# Reading a protein interface: one binder against ribosomal protein uL23

The target's only histidine lies on a strand in the middle of the surface studied here, with greasy residues on one side and lysines around the edges. The target is the large ribosomal subunit protein uL23 from Katanobacteria, possibly one domain of it. The binder is a minibinder of 84 residues. Nothing here has been tested at the bench: the structures and the outcomes alike are computed.

Target sequence: MNTTREVILKPMMTEKTAKVTDKGVYAFSVATWANAQQIKEAVFALFGVKAINVHTIMTKGEIKRSPKSRQLFKKPNSKKAYVTIEKGKKIDIFESLKG
Starting binder sequence: SNPFYYDGPEQAQDAYDNFASFLREKYGITTLEEIKRFLEENRERAYREFRENMKELLEYFGDPFSEEGFRRAFRLAVEIVLSQ

Modelled complex:
């Protein structure tokens, strides 16, 4: 198994996710194999803040038809994590969405 | 599409993790022993409150909430707690 240790893939950058950062809640796209503890550890490793809570949502990939080739393909599964961090801390990459 | 749906052994850990997160957040419960005791005494309350917690989260972000999917997720979480 090629384990990259890349648990957090990218921030989820929408108006709603930017707004909840005022409540200390941050949304990420994460590896589908990642559990809550691994996500907490990754948040600390990447951003230097302690995650006090994590919720995850797994979405199964849809089967779609390519408009050009008409062949069927399955989109990959995806996982989101909603991470609550300790009070008084912020993760700076979300601040640009508030702008 | 069911973004909350946990329907296999691989997803059972996610269901457990979400339930544990809810109990930590709401009640300060952090150990498996505390979770087991809470379920023995409060299973119906745990279901209702965890459901409202997850429903509020999903609705805020515009994700669909499945009553049937949540019921299966709770059952899987409980099975993990009780099997340990």
């Amino acid at each position: 198994m090629n384990t990259t240790r890349e648990v957090i893939l990218k921030p989820m950058m929408t108006e709603k996710t930017a707004k909840v950062t005022d409540k200390g809640v941050y949304a990420f796209s994460v590896a589908t194999w990642a559990n809550a503890q691994q996500i907490k550890e990754a948040v600390f490793a990447l951003f230097g803040v302690k995650a006090i809570n994590v919720h995850t949502i797994m979405t199964k990939g849809e089967i779609k038809r390519s408009p050009k080739s008409r062949q069927l393909f399955k989109k990959p599964n995806s996982k989101k994590a909603y991470v609550t961090i300790e009070k008084g801390k912020k993760i700076d990459i979300f601040e640009s969405l508030k702008g | 599409s069911n973004p909350f749906y946990y329907d296999g052994p691989e997803q059972a850990q996610d269901a457990y993790d979400n339930f544990a997160s809810f109990l930590r957040e709401k009640y300060g419960i952090t150990t498996l022993e505390e979770i087991k005791r809470f379920l023995e005494e409060n299973r119906e309350r745990a279901y209702r409150e965890f459901r409202e917690n997850m429903k509020e989260l999903l609705e805020y972000f515009g994700d669909p909430f499945s009553e049937e999917g949540f019921r299966r997720a709770f059952r899987l979480a409980v099975e993990i707690v009780l099997s340990q």

The histidine is His55. In the starting model, the binder's helix 1 runs past it, with Asn18 and Ser21 bonding to the target's strand backbone and Asp17 reaching the backbone of Ala36. Helix 2 brings Leu57, Leu58, Tyr60 and Phe61 against target residues that include Ile57, Val20 and Tyr82. At the edges, the binder's Asp7, Asp14 and Asp63 pair with the target's Lys60, Lys79 and Lys80. Each variant below changes several binder residues in the parent sequence, the best design so far.

1. What happens when D14Q and N18F on helix 1 are combined with F22L, also on helix 1, and F61L on helix 2? The variant is strongly disfavored by the calculation, and the parent sequence stays. Asp14 had paired with the target's Lys79, Asn18 had bonded to the backbone of Thr56, and Phe61 had packed on Lys16, Thr17, Val20 and Tyr82. No reliable placement emerges for the new side chains. One likely factor is that glutamine, being neutral, cannot replace aspartate's charge beside a lysine.

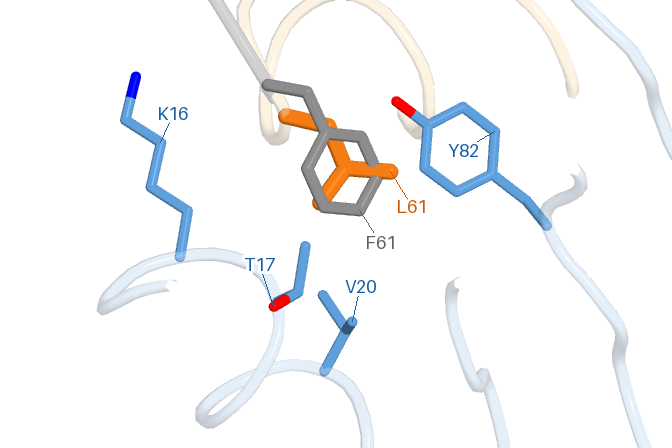
Replacement F61L on the binder, old side chain gray and new one orange, with target residues Lys16, Thr17, Val20 and Tyr82 in blue. These views use one predicted model apiece and draw its polar contacts as dashes; the text follows the consensus of the predictions, so the two can differ.

2. Can the end of helix 2 take Y60E and F61G together, with L58W nearby and S1F at the chain's start? This set is strongly disfavored, so the parent sequence is unchanged. Tyr60 had bonded through its backbone to the target's Lys16 and packed on Lys16 and Val20, while Leu58 had covered Ile57. The model gives no dependable new contacts. Glycine has no side chain to fill Phe61's place, which probably contributes.

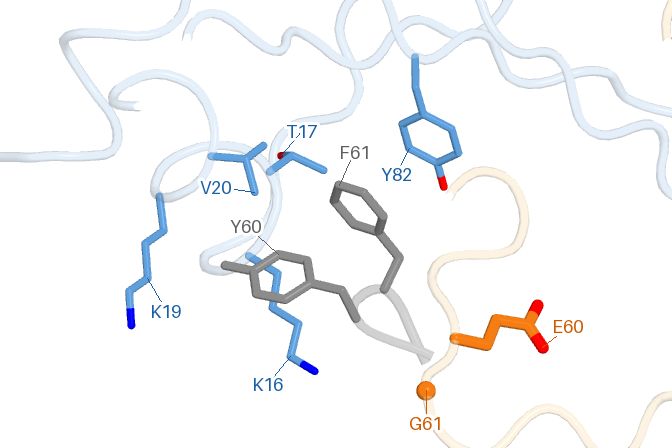
Replacements Y60E and F61G, laid onto the earlier design's pose, near target residues Lys16, Thr17, Val20 and Tyr82.

3. How does the parent sequence respond to D17E on helix 1 with L58M and Y60E on helix 2? The variant is plainly disfavored, and it is not carried forward. The whole binder settles differently: Glu17 loses Ala36, Met58 moves from Ile57 to the target's Phe73, and Glu60 bonds to Ser66 and rests against Lys68. The contacts show the shift but not which replacement causes it.

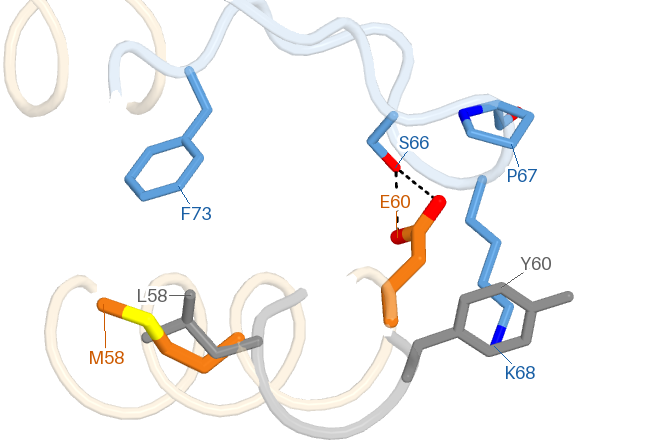
Replacements Y60E and L58M, with the old binder laid onto the new pose, near target residues Ser66, Pro67, Lys68 and Phe73.

4. What if helix 1 takes D17I, N18K and E25R while helix 2 takes L58R? The calculation strongly disfavors the set, and the parent sequence remains. Asp17 and Asn18 had bonded to the backbones of Ala36 and Thr56, and Glu25 to Asn53. The new arrangement cannot be trusted in detail. Arginine at 58 would put a charge where leucine had met greasy Ile57, a plausible part of the cost.

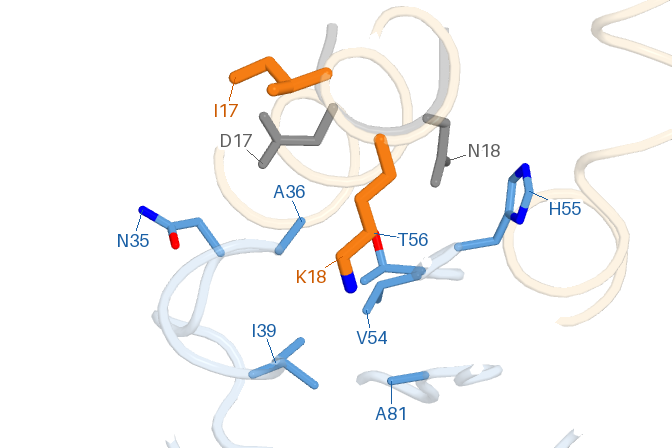
Replacements D17I and N18K, laid onto the earlier design's pose, near target residues Asn35, Ala36, His55 and Thr56.

5. Do Y6W and D7V in the first loop, E25Q on helix 1 and F61W on helix 2 work together? They are strongly disfavored, and the parent sequence is kept. Tyr6 had only grazed Thr56, but Asp7 had paired with the target's Lys60 and Glu25 had bonded to Asn53. The model finds no firm position for the replacements. Valine cannot form the charge pair with Lys60, which may be one loss among several.

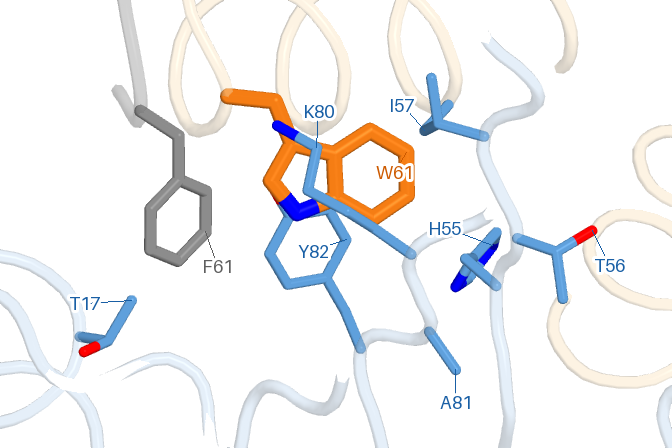
Replacement F61W, laid onto the earlier design's pose, near target residues Thr17, Ile57, Lys80 and Tyr82.

6. What do S1L at the chain's start, D17I on helix 1 and E59Y on helix 2 do? This variant is strongly disfavored, leaving the parent sequence in place. The binder adopts another pose, in which Leu1 finds the target's Leu9 and Lys10, while Ile17 and Tyr59 hold nothing steadily. Isoleucine's side chain cannot make the hydrogen bond that Asp17 had made to Ala36, a probable contributor.

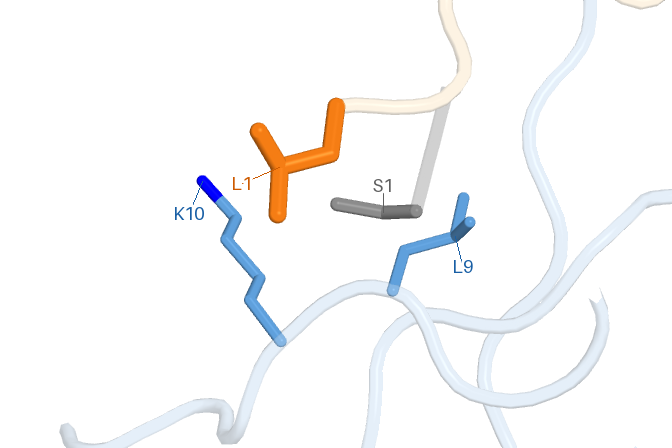
Replacement S1L, with the old binder laid onto the new pose, near target residues Leu9 and Lys10.

7. What follows when D17E on helix 1 is joined by N53H and Y60E on helix 2? The variant is favored by the calculation and becomes the new parent sequence. Glu17 keeps the bond to Ala36's backbone, His53 bonds to the target's His55, and Glu60 gives up Tyr60's contacts with Lys16 and Val20 for a salt bridge with Lys23. Phe61 leaves Lys16 but gains Val25 and Ala27, and Ser21 no longer packs on His55. Opposite charges at Glu60 and Lys23 offer a likely reason, though D17E and Y60E also appear in variant 3, so neither assures a gain.

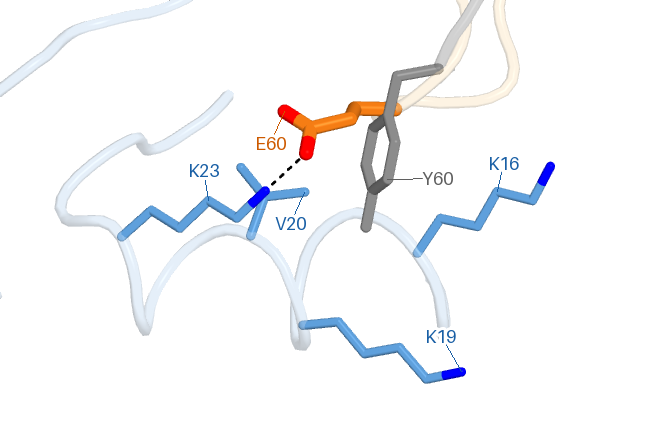
Replacement Y60E near target residues Lys16, Lys19, Val20 and Lys23.

8. Can the new parent sequence accept S1A and F4G in the first loop with E17I and E25L on helix 1? The set is strongly disfavored and is dropped. Ser1 and Phe4 had touched the target only lightly, but Glu17 had bonded to Ala36's backbone and Glu25 to Asn53. No credible new contacts can be read. Greasy isoleucine and leucine cannot make those side-chain hydrogen bonds, which probably matters.

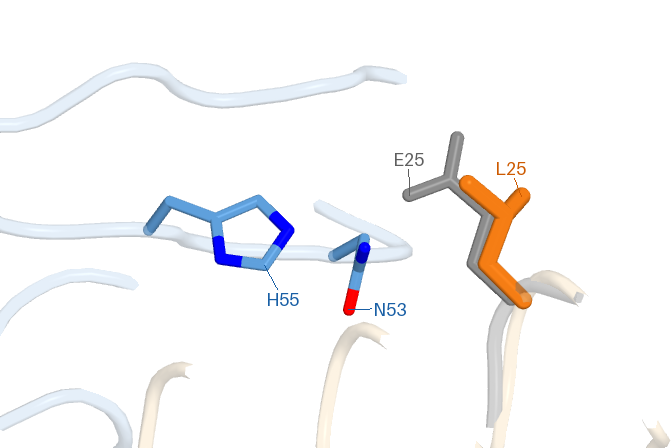
Replacement E25L, laid onto the earlier design's pose, near target residues Asn53 and His55.

9. Is one greasy residue as good as another when F4M, F22L, L57M and L58A are made together? The calculation strongly disfavors the variant, and the parent sequence stands. Leu57 had packed on the target's His55 and Tyr82, and Leu58 on Ile57 and Tyr82; Phe4 and Phe22 had made only slight contact. The replacements have no confident positions. Alanine's small size at 58 is a likely weakness, but the effects are not separated.

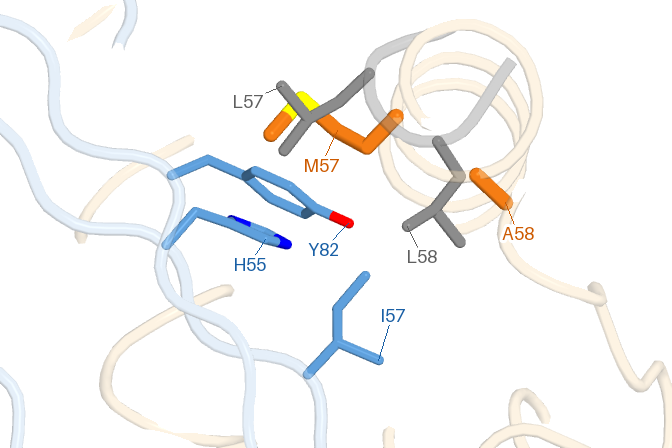
Replacements L57M and L58A near target residues His55, Ile57 and Tyr82.

10. How do F4Y in the loop and D14F, R24M and E25D on helix 1 fare? Together they are strongly disfavored, so the parent sequence persists. Asp14 had held Lys79, while Arg24 and Glu25 had both bonded to the target's Asn53, Arg24 doing so despite the like charge of nearby Lys40. The predicted interface is too uncertain to trace. Phenylalanine at 14 cannot pair with Lys79, which plausibly costs something.

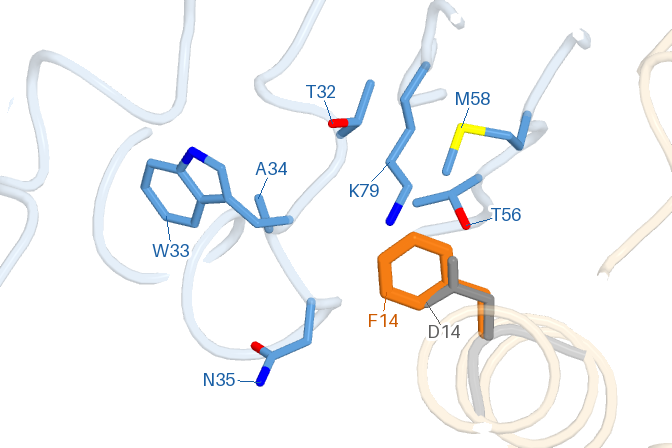
Replacement D14F, laid onto the earlier design's pose, near target residues Trp33, Thr56, Met58 and Lys79.

11. What becomes of the first loop with F4Y, Y5R and Q11M, plus E59K on helix 2? The variant is plainly disfavored and is not adopted. Tyr4 packs on Ile57, Met11 on Met58, and Asp7 pairs with Lys60. Against these gains, Arg5 loses Tyr5's backbone bond to Met58 and its contact with Asn77, and Met54 leaves His55. Arginine now sits against positively charged Lys60, a probable drawback.

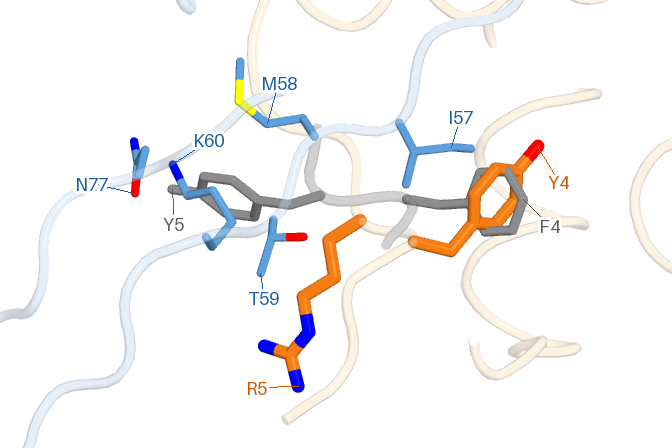
Replacements Y5R and F4Y near target residues Ile57, Met58, Lys60 and Asn77.

12. Are P3E in the first loop, E17M on helix 1, D63E after helix 2 and G69E on helix 3 tolerated together? They are strongly disfavored, and the parent sequence is retained. Glu3 loses Pro3's backbone bond to Met58, Met17 packs on Ala36 without the hydrogen bond, and Glu63 keeps Lys80 but loses Tyr82. Residue 69 has no steady target contact before or after. The lost hydrogen bonds probably weigh more than the new packing.

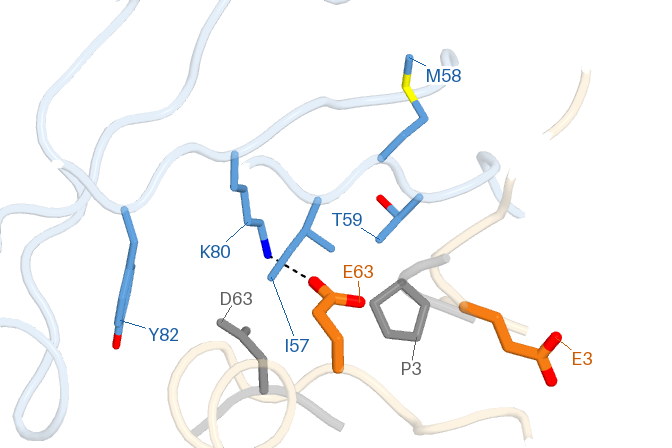
Replacements D63E and P3E near target residues Met58, Thr59, Lys80 and Tyr82.

13. What do S21Y and F22N on helix 1 do alongside F61V on helix 2 and G62W just after it? The calculation strongly disfavors them, and the parent sequence continues. Ser21 had bonded to the backbone of Val54, and Phe61 had packed on Thr17, Val20, Val25, Ala27 and Tyr82. The new contacts cannot be assigned. Valine is smaller than phenylalanine and lacks its ring, so it probably covers less of that greasy patch.

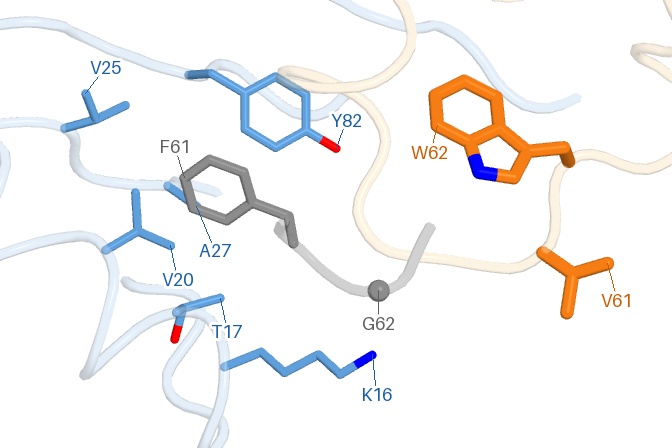
Replacements F61V and G62W, laid onto the earlier design's pose, near target residues Lys16, Val20, Val25 and Tyr82.

14. Does the parent sequence gain from P3D and Y5F in the loop with E17V and R24I on helix 1? No; the set is strongly disfavored. Pro3 and Tyr5 had both formed backbone bonds with the target's Met58, Glu17 had reached Ala36, and Arg24 had reached Asn53. The model commits to no new arrangement. Valine's inability to replace Glu17's hydrogen bond is one likely cost.

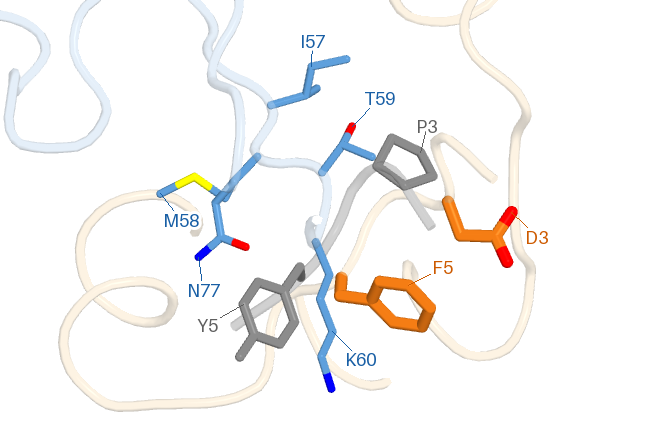
Replacements Y5F and P3D, laid onto the earlier design's pose, near target residues Met58, Thr59, Lys60 and Asn77.

15. And if Y5T in the loop is paired with N18G and R24Y on helix 1? This variant, too, is strongly disfavored, and the parent sequence holds. Tyr5 had packed on Met58, Lys60 and Asn77, and Asn18 had bonded to Thr56's backbone. Where the replacements would sit remains unclear. Glycine has no side chain with which to make Asn18's bond, a probable contributor.

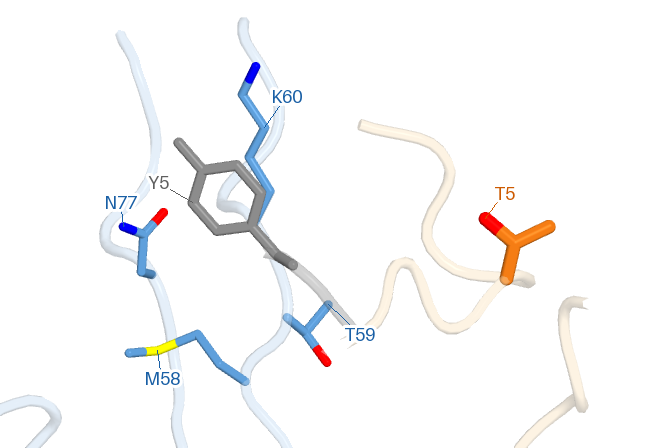
Replacement Y5T, laid onto the earlier design's pose, near target residues Met58, Thr59, Lys60 and Asn77.

16. What do L58M and E59S on helix 2 do with I80E and L82E on helix 3? The variant is favored and becomes the parent sequence. Met58 keeps both Ile57 and Tyr82, and Ser59 gives up only a light touch on Lys16. Elsewhere, Phe4 gains a backbone bond with Met58, Glu60 packs on Val20, and Phe61 reaches Tyr26. Residues 80 and 82 have no steady target contact, so any help from them is presumably indirect; the contacts do not divide the credit.

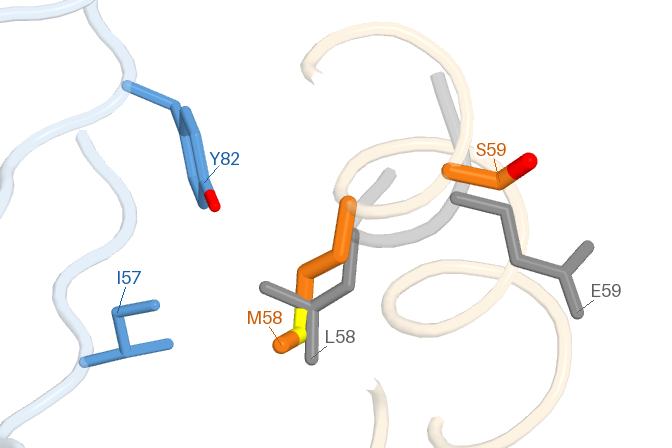
Replacements L58M and E59S near target residues Ile57 and Tyr82.

17. Can S1P at the chain's start, D14Y and E17I on helix 1, and L57I on helix 2 be accommodated? They are strongly disfavored, and the parent sequence remains. Asp14 had paired with Lys79, Glu17 had bonded to and packed on Ala36, and Leu57 had covered His55 and Tyr82. The new pose is unreliable. Losing two acidic side chains with defined partners is a likely part of the cost.

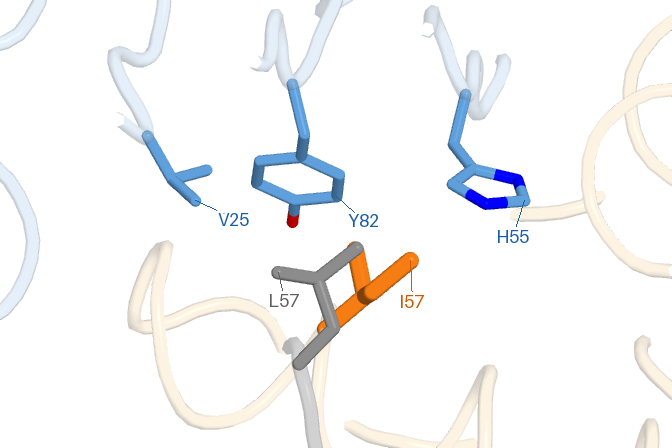
Replacement L57I, laid onto the earlier design's pose, near target residues Val25, His55 and Tyr82.

18. What results from F4Y in the loop, E17Y on helix 1 and L57A on helix 2? The set is strongly disfavored and is not carried forward. Phe4 had packed on Ile57 and bonded through its backbone to Met58, Glu17 had held Ala36, and Leu57 had packed on His55 and Tyr82. No secure replacement contacts appear. Alanine's small side chain probably leaves much of Leu57's packing unmade.

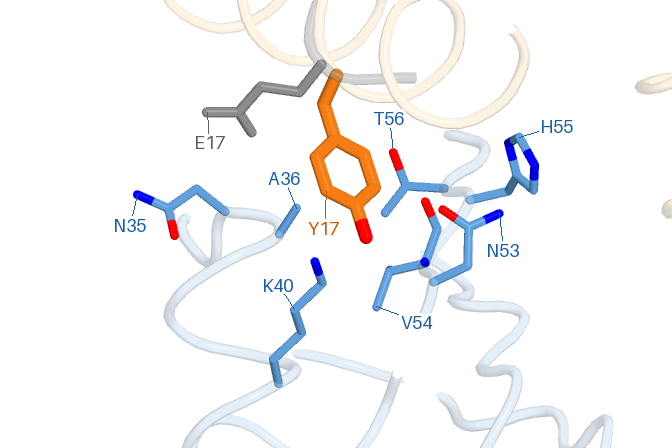
Replacement E17Y, laid onto the earlier design's pose, near target residues Asn35, Ala36, Lys40 and His55.

The overall best is therefore the variant from paragraph 16, which carries D17E, N53H, L58M, Y60E, E59S, I80E and L82E. The calculation strongly favors it over the starting design.

Final binder sequence: SNPFYYDGPEQAQDAYENFASFLREKYGITTLEEIKRFLEENRERAYREFREHMKELMSEFGDPFSEEGFRRAFRLAVEEVESQ

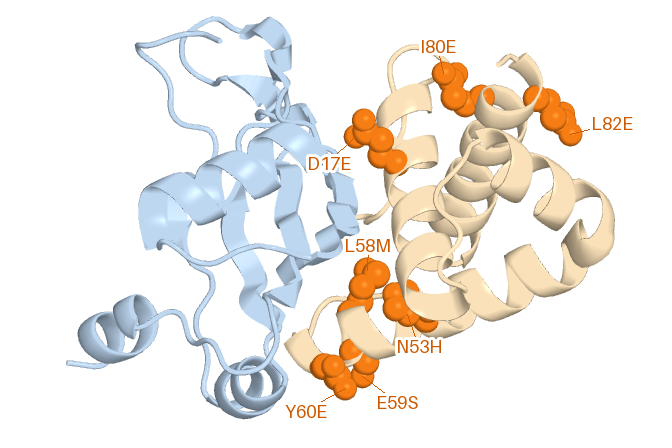
The whole final complex, target pale blue and binder pale orange, with the side chains that differ from the start shown as orange spheres.

What does this target want from a binder? The predictions favor a greasy center on helix 2. Phe61 covers Thr17, Val20, Val25, Tyr26, Ala27 and Tyr82, and sets containing leucine, glycine, tryptophan or valine there all fare badly. Leu57 suits His55 and Tyr82, while position 58 accepts leucine or methionine over Ile57 and Tyr82.

Around that center, the predictions favor acids facing lysines: Asp14 toward Lys79, Asp63 toward Lys80 and Glu60 toward Lys23. On helix 1, they favor side chains that can hydrogen-bond: Glu17 to Ala36, Asn18 to Thr56, Ser21 to Val54 and Glu25 to Asn53. Every set with a greasy residue or tyrosine at 17 is strongly disfavored. In the first loop, Phe4 and Tyr5 supply backbone bonds to Met58, and no replacement tried there is in a favored set.

What to avoid, then, is removing these charges, shrinking the greasy center or adding positive charge near the lysines. Because every variant combines replacements, these are patterns, not separate proofs. D17E, L58M and Y60E are disfavored as a trio, yet all three are present in the final design, so a replacement is best judged in its company.